Engineer: A tryptophan set in a helix marks this site on an ASCH domain-containing protein from a viral metagenome. The target is: MSIYEKNLSEPWFSLMHCGIKKVEGRLNKGDFANMNIGDFIIFTNNELGFERKLKIRIKHISYYDNFEIYLEKETLDRCLPTLYNIEDGLKVYYKFYSKSDELEYKIKAFTFAV

The starting nanobody is: QVQLQESGGGLVMTGGSLRLSCAVSGRTNIIYVMAWFRQAPGKEREFVSGMLLLLGITYSADSVKDRFTISRDKTKNTVYLQMNSLKPEDTAVYYCAALEPALDSNPRNPKEYDYWGQGTQVTVSS

A model of the two together, with the target as the first chain:
Amino acid sequence: MSIYEKNLSEPWFSLMHCGIKKVEGRLNKGDFANMNIGDFIIFTNNELGFERKLKIRIKHISYYDNFEIYLEKETLDRCLPTLYNIEDGLKVYYKFYSKSDELEYKIKAFTFAV
Amino acid sequence: QVQLQESGGGLVMTGGSLRLSCAVSGRTNIIYVMAWFRQAPGKEREFVSGMLLLLGITYSADSVKDRFTISRDKTKNTVYLQMNSLKPEDTAVYYCAALEPALDSNPRNPKEYDYWGQGTQVTVSS
């Protein structure tokens, strides 16, 4: 059982904190590749000028070839609540990840218990 | 997809007040942060004040946090910057900016923002 620390921006931090966002998708690389069911992630947000943290436990893990399939299978309202179409959802990930890294590492999806 | 238009700039005396408006149109449902930036001649664009639209949480640069207040009128799709106790150092072009959701971003960094208004000049005279 391990604890990992990762950044998460608004609105996703607050939506996860209140239980509306149920699933987090990341490239299957680095620390995320090492995460297992029962491990904890501490998400950190600093946008308000001070540190906020949210500790969650990994309850389920799924794998997908790319973010489009991930959003289709896990659904937009669980992954990125407030967005209404897949195209807007993909922009969230591609601001942060490249298409070449997506192809190389693929998607690891984490379902949480609060 | 999103258009931003600032208004309300002008000339004001030191110690005076001014209220800027930013009219937001287009696909407003994809905007989760609205912010004001400013740029004085020969200087880089700097963060002034911002709002996390979902929760209405606001945050401001230390240099203005006691004098400037960001607010929103949801019914008019308009964001405001109330500027009080103005100083000559506040003289700048003020920009409204909007940020689409991202996995990780720094909302105080102007390079992160997706949409920009044209700017409105604020001049504070002695």
């Amino acid at each position: 059982m391990s604890i990992y620390e990762k950044n998460l921006s608004e609105p996703w931090f607050s939506l996860m904190h209140c239980g509306i966002k149920k699933v987090e998708g990341r490239l299957n690389k680095g620390d995320f590749a090492n995460m297992n069911i029962g491990d904890f992630i501490i998400f950190t947000n600093n946008e308000l000028g001070f540190e906020r943290k949210l500790k969650i436990r990994i309850k389920h893990i799924s794998y997908y070839d790319n973010f489009e399939i991930y959003l289709e299978k896990e659904t937009l309202d669980r992954c990125l609540p407030t967005l209404y179409n897949i195209e807007d959802g993909l922009k969230v990930y591609y601001k942060f990840y490249s298409k070449s890294d997506e192809l190389e590492y693929k998607i690891k999806a984490f379902t949480f218990a609060v | 997809q999103v258009q931003l238009q600032e208004s309300g700039g002008g000339l004001v005396m030191t110690g005076g007040s001014l209220r800027l408006s930013c009219a937001v149109s287009g696909r407003t449902n994809i905007i989760y942060v609205m912010a004001w930036f400013r740029q004085a001649p020969g200087k880089e664009r700097e963060f002034v004040s911002g709002m996390l639209l979902l929760l209405g949480i606001t945050y401001s640069a230390d240099s203005v946090k006691d004098r400037f207040t960001i607010s929103r009128d949801k019914t008019k799709n308009t964001v405001y910057l109330q500027m009080n106790s103005l100083k000559p150092e506040d003289t700048a072009v003020y920009y409204c900016a909007a940020l689409e959701p991202a996995l990780d971003s720094n909302p105080r960094n102007p390079k992160e923002y997706d949409y920009w208004g044209q700017g409105t000049q604020v001049t504070v005279s002695s």

Analyst: All structures and binding effects here are computed, not measured. Numbering is sequential along each chain, making that tryptophan W12. The binder's CDR3 lies against it and reaches the target's S9 and K95. CDR2 meets the target's E10, L15 and L48, and CDR1 its P11 and D88.

Engineer: Would I31S in CDR1 make the binder better?

Analyst: Probably not; predicted binding is about unchanged, so the start remains the running best. The isoleucine has no consistent contact, while serine touches the target's P11 and hydrogen-bonds to its T82. The binder's Y32 loses P11, perhaps offsetting that.

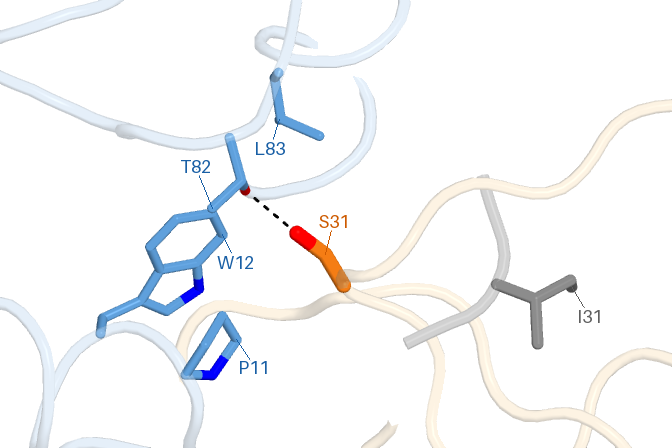
I31S near the target's P11 and T82, with the old binder overlaid on the new pose, the old side chain gray, the new orange and target residues blue. Only one of the repeated predictions is pictured each time, with dashes for its possible hydrogen bonds; a bond that most other predictions lack is treated as absent in the text.

Engineer: Is L52I in CDR2 a neutral change for binding?

Analyst: No, it's predicted to be highly detrimental. Leucine rests against the target's E10 and L48, but the isoleucine variant cannot be placed reliably, leaving the cause unclear.

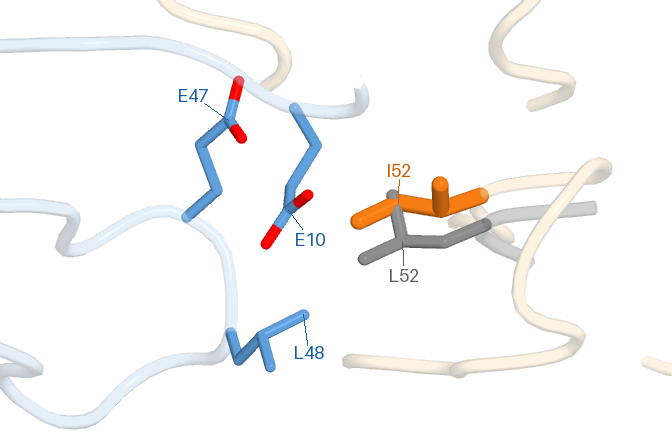
L52I beside the target's E10, E47 and L48.

Engineer: Does I30D+I31S+E100L leave binding intact?

Analyst: Yes, and it improves predicted binding, making this the running best. In CDR1, position 30 gives up a glancing contact with the target's D88, and the serine again bonds to its T82. In CDR3, L100 keeps the backbone hydrogen bond to the target's K95 and adds packing against its D88 and V92. This round alone cannot divide the credit.

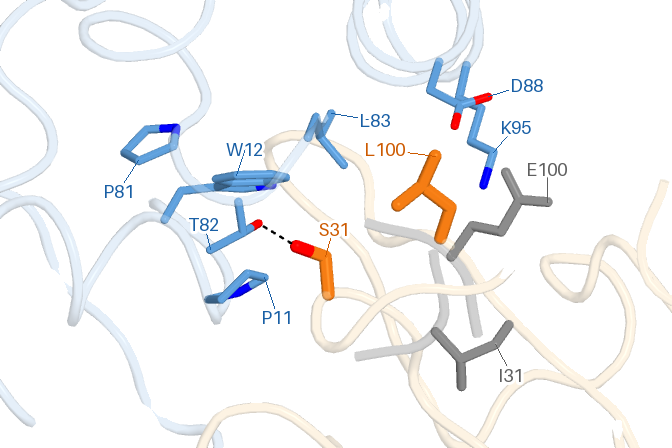
E100L and I31S with the target's P11, W12, T82, D88 and K95.

Engineer: I need a binder at least as good as the running best. Does the reversal L100E clear that bar?

Analyst: No, it's predicted to fall short, so leucine stays. Glutamate retains the backbone bond to the target's K95 but loses the packing against D88 and V92. This isolates a benefit from leucine, which probably suits the nonpolar valine and avoids charge repulsion with the aspartate.

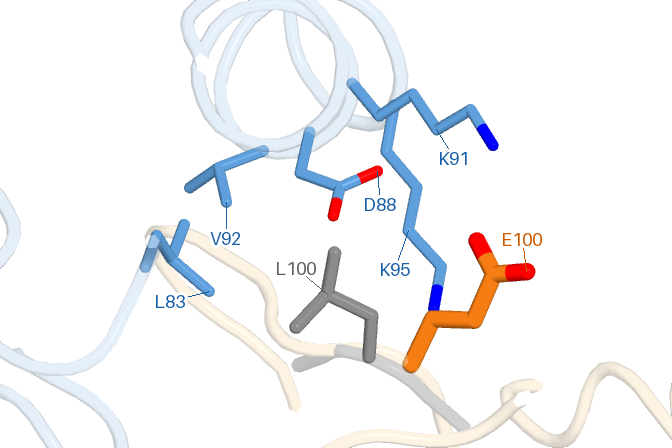
L100E near the target's D88, V92 and K95.

Engineer: Would D104M in CDR3 improve the binder?

Analyst: Probably not; the prediction is worse. Both side chains lie against the target's N7 and F96, so the contacts don't explain the drop.

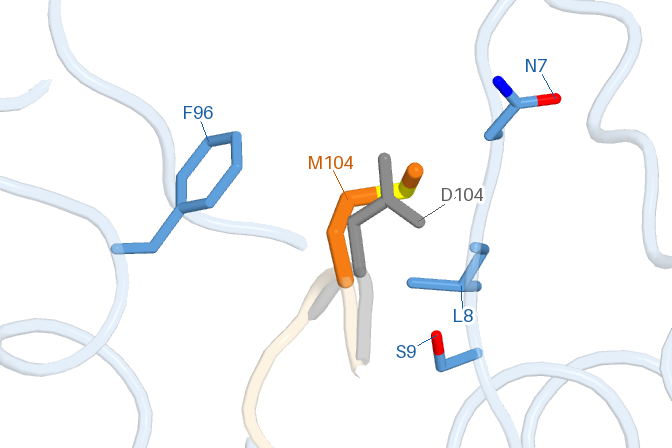
D104M beside the target's N7, S9 and F96.

Engineer: Is L52I neutral on the current running best?

Analyst: Yes, here it's predicted to be neutral, and it isn't kept. Isoleucine holds the target's E10 but loses P11, which the binder's L54 picks up. The mutation's effect seems to depend on the surrounding design.

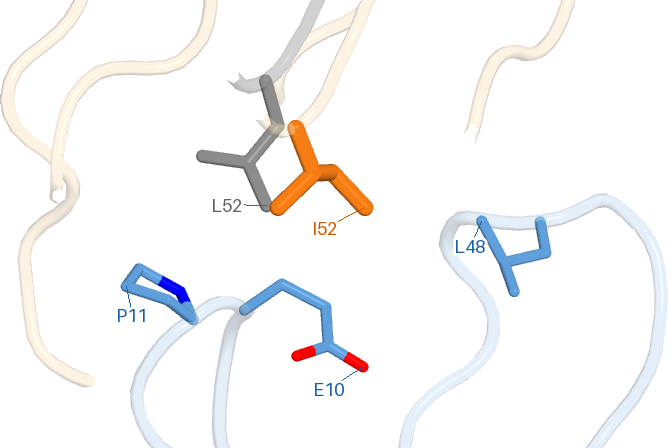
L52I with the target's E10, P11 and L48.

Engineer: Does L103D in CDR3 leave binding intact?

Analyst: No, it severely impairs modelled binding. Leucine nestles against the target's R26, V92 and Y93 while its backbone pairs with that of the target's S9. With aspartate, no dependable pose emerges. Burying a charge in place of that greasy side chain is probably costly.

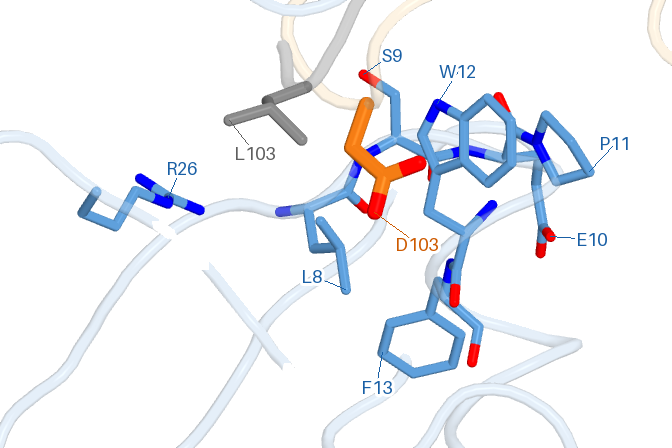
L103D overlaid on the earlier design's pose, near the target's S9, W12 and R26.

Engineer: Does A102G, next door, at least match the running best?

Analyst: Yes, it's predicted to surpass it, and is carried forward. Glycine keeps the backbone hydrogen bond to the target's W12 and sheds alanine's contact with K95. The binder's L103 trades the target's V92 for F96. The loop may settle more comfortably, though the contacts give no clear reason.

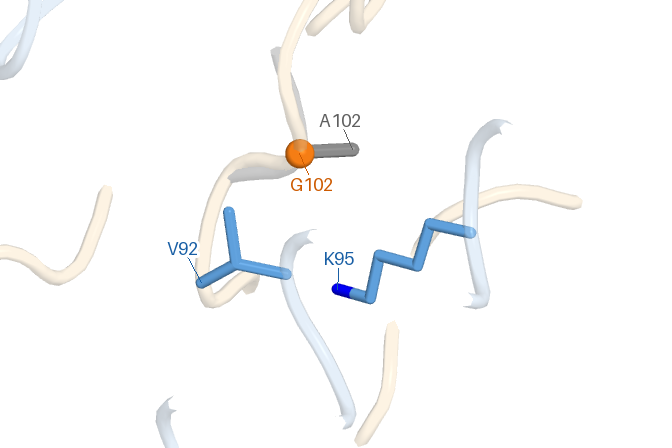
A102G beside the target's V92 and K95.

Engineer: Would G102S make the binder better?

Analyst: Probably not; it looks unchanged in the prediction, so glycine stays. Serine preserves the bond to the target's W12 and touches K95 as alanine does. That contact alone is therefore unlikely to be alanine's drawback.

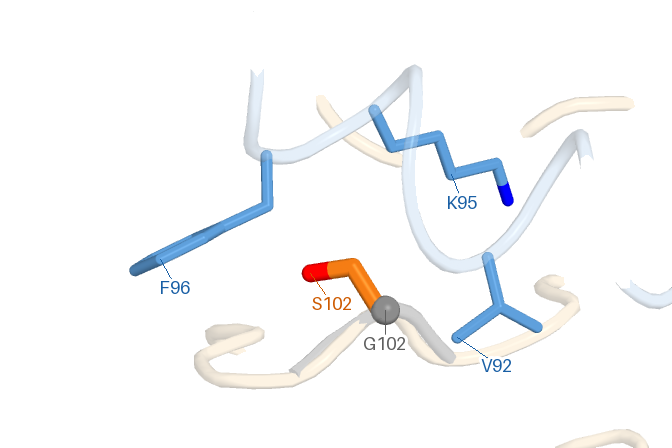
G102S near the target's V92, K95 and F96.

Engineer: Is N29D+L103V+S105D neutral as far as binding goes?

Analyst: No, it's computed to be very damaging, with no trustworthy pose. Beforehand, CDR1's N29 only grazes the target around Y84, while the binder's L103 and S105 both make backbone bonds to the target's S9. Shortening the leucine could loosen its fit against the target's R26, Y93 and F96, but either new charge might also be responsible.

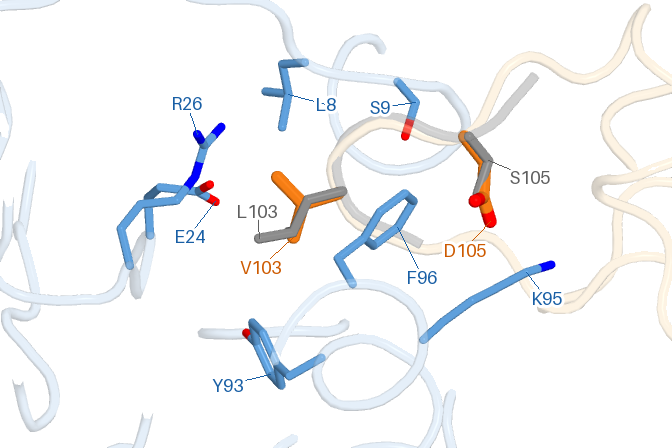
L103V and S105D with the target's S9, R26, Y93 and F96.

Engineer: Does D104Y leave binding intact?

Analyst: No, it impairs predicted binding. Tyrosine still lies against the target's N7 and F96 and adds a hydrogen bond to R26, but aspartate's hydrogen bond to N7 and backbone bond to S9 disappear. Since methionine also fares worse, a short, polar or acidic side chain seems to fit better.

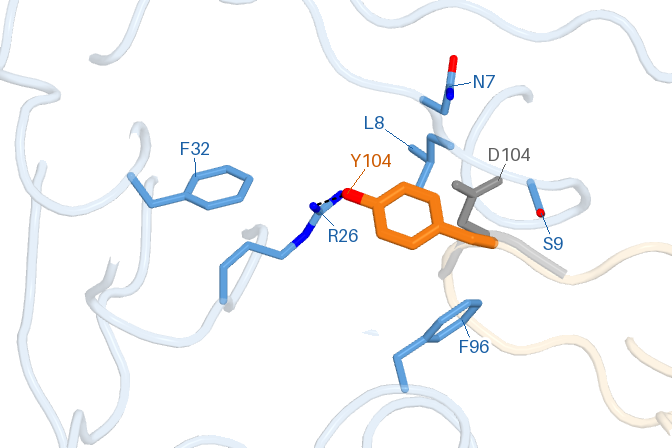
D104Y among the target's N7, S9, R26 and F96.

Engineer: With G102 now in the binder, is L52I at least as good as the running best?

Analyst: Yes, it's predicted to match it, though leucine is retained. Again the contact with the target's E10 survives, and the binder's L54 takes over the target's P11, possibly compensating.

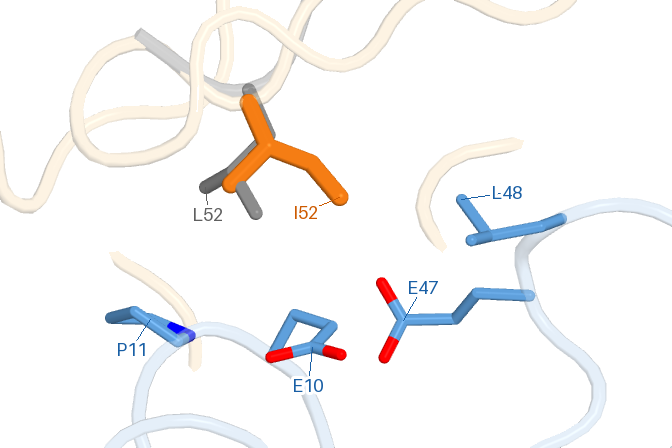
L52I near the target's E10, P11, E47 and L48.

Engineer: Would G102Y make the binder better?

Analyst: Probably not; the prediction is far worse. Tyrosine presses against the target's V92, K95 and F96, and its backbone bond switches from W12 to S9. The binder's L100 and D104 lose their backbone bonds to the target. The bulky ring probably pushes CDR3 out of position.

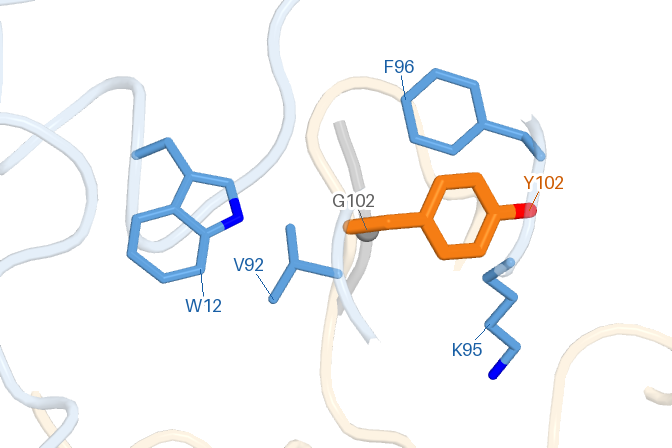
G102Y with the target's W12, V92, K95 and F96.

Engineer: Is S105L in CDR3 a neutral change?

Analyst: No, it's expected to be detrimental. The backbone bond to the target's S9 persists and leucine reaches its K95. However, the binder's L100 comes away from the target's D88 and V92, and the binder's P101 loses a backbone bond to the target's W12. The new contact seems to cost more elsewhere than it gains.

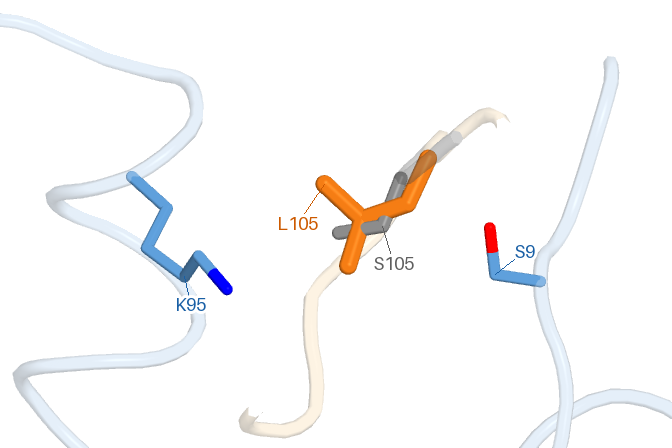
S105L beside the target's S9 and K95.

Engineer: Does T58I in CDR2 leave binding intact?

Analyst: Yes, and it improves modelled binding, giving a new running best. Neither residue consistently touches the target, but the flanking I57 now meets the target's E10, and the binder's Y59 leans on and hydrogen-bonds to the target's E47. The benefit is probably indirect, through positioning those neighbours.

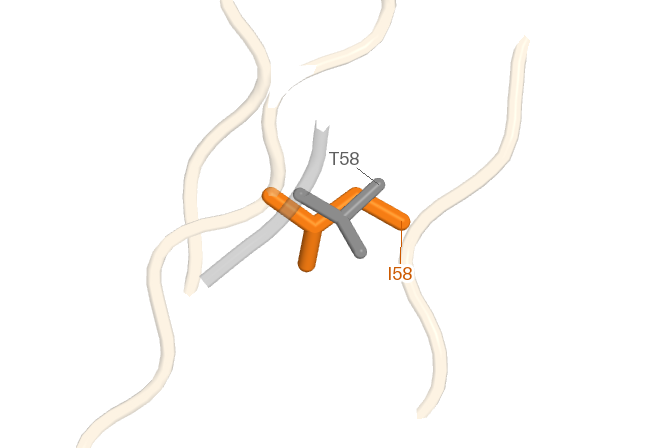
T58I, with no target residue close enough to draw.

Engineer: Does N29S+V33I+S105T clear the bar set by that design?

Analyst: No, it's predicted to fall short. In CDR1, position 29 exchanges packing against the target's Y84 for faint contact with T82 and L83, while position 33 has no stable contact either way. Threonine keeps the backbone bond to the target's S9. The lost packing may matter, but no mutation is isolated.

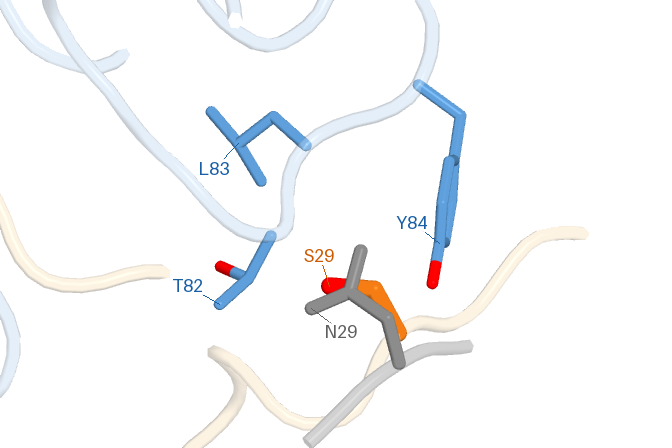
N29S near the target's T82, L83 and Y84.

Engineer: Would D114L in CDR3 improve the binder?

Analyst: Probably not; computed binding is much worse. Aspartate forms a salt bridge with the target's K95, whereas leucine finds no lasting partner. The binder's D104 also loses its backbone bond to the target's S9. Although the binder's L99 now touches the lysine, that apparently cannot replace the charge pairing.

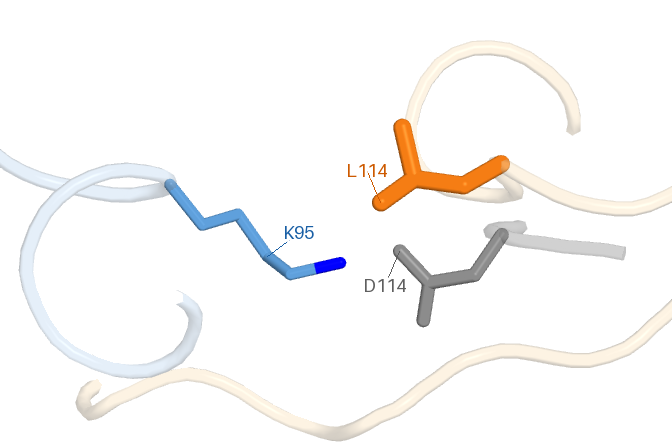
D114L beside the target's K95.

Engineer: Which design comes out best overall?

Analyst: The one carrying I30D+I31S+T58I+E100L+A102G, predicted to be far better than the start, with a confidently modelled interface. Its sequence is: QVQLQESGGGLVMTGGSLRLSCAVSGRTNDSYVMAWFRQAPGKEREFVSGMLLLLGIIYSADSVKDRFTISRDKTKNTVYLQMNSLKPEDTAVYYCAALLPGLDSNPRNPKEYDYWGQGTQVTVSS

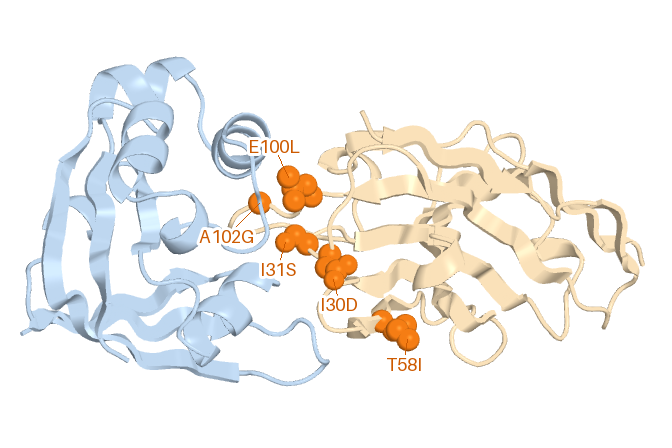
The final complex, with the target pale blue, the binder pale orange and side chains that differ from the start as orange spheres.

Engineer: What does this target want from a binder?

Analyst: The predictions favor a CDR3 whose backbone hydrogen-bonds to the target's S9, W12 and K95. On the binder, that goes with leucine at 100 and 103 for nonpolar packing, glycine or serine at 102, a compact aspartate at 104, serine at 105, and aspartate at 114 for the salt bridge.

In CDR2, they favor isoleucine at 58, with nonpolar L52, L54 and I57 covering the target's E10, P11, L15 and L48, and the binder's Y59 reaching the target's E47. CDR1's polar N29 and S31 meet the target's Y84 and T82, though neither has a separately established benefit.

They argue against acidic residues at binder positions 100 and 103, bulk at 102, 104 or 105, and a nonpolar replacement at 114. Extra side-chain contacts look like a poor trade when they disturb CDR3's backbone hydrogen bonds.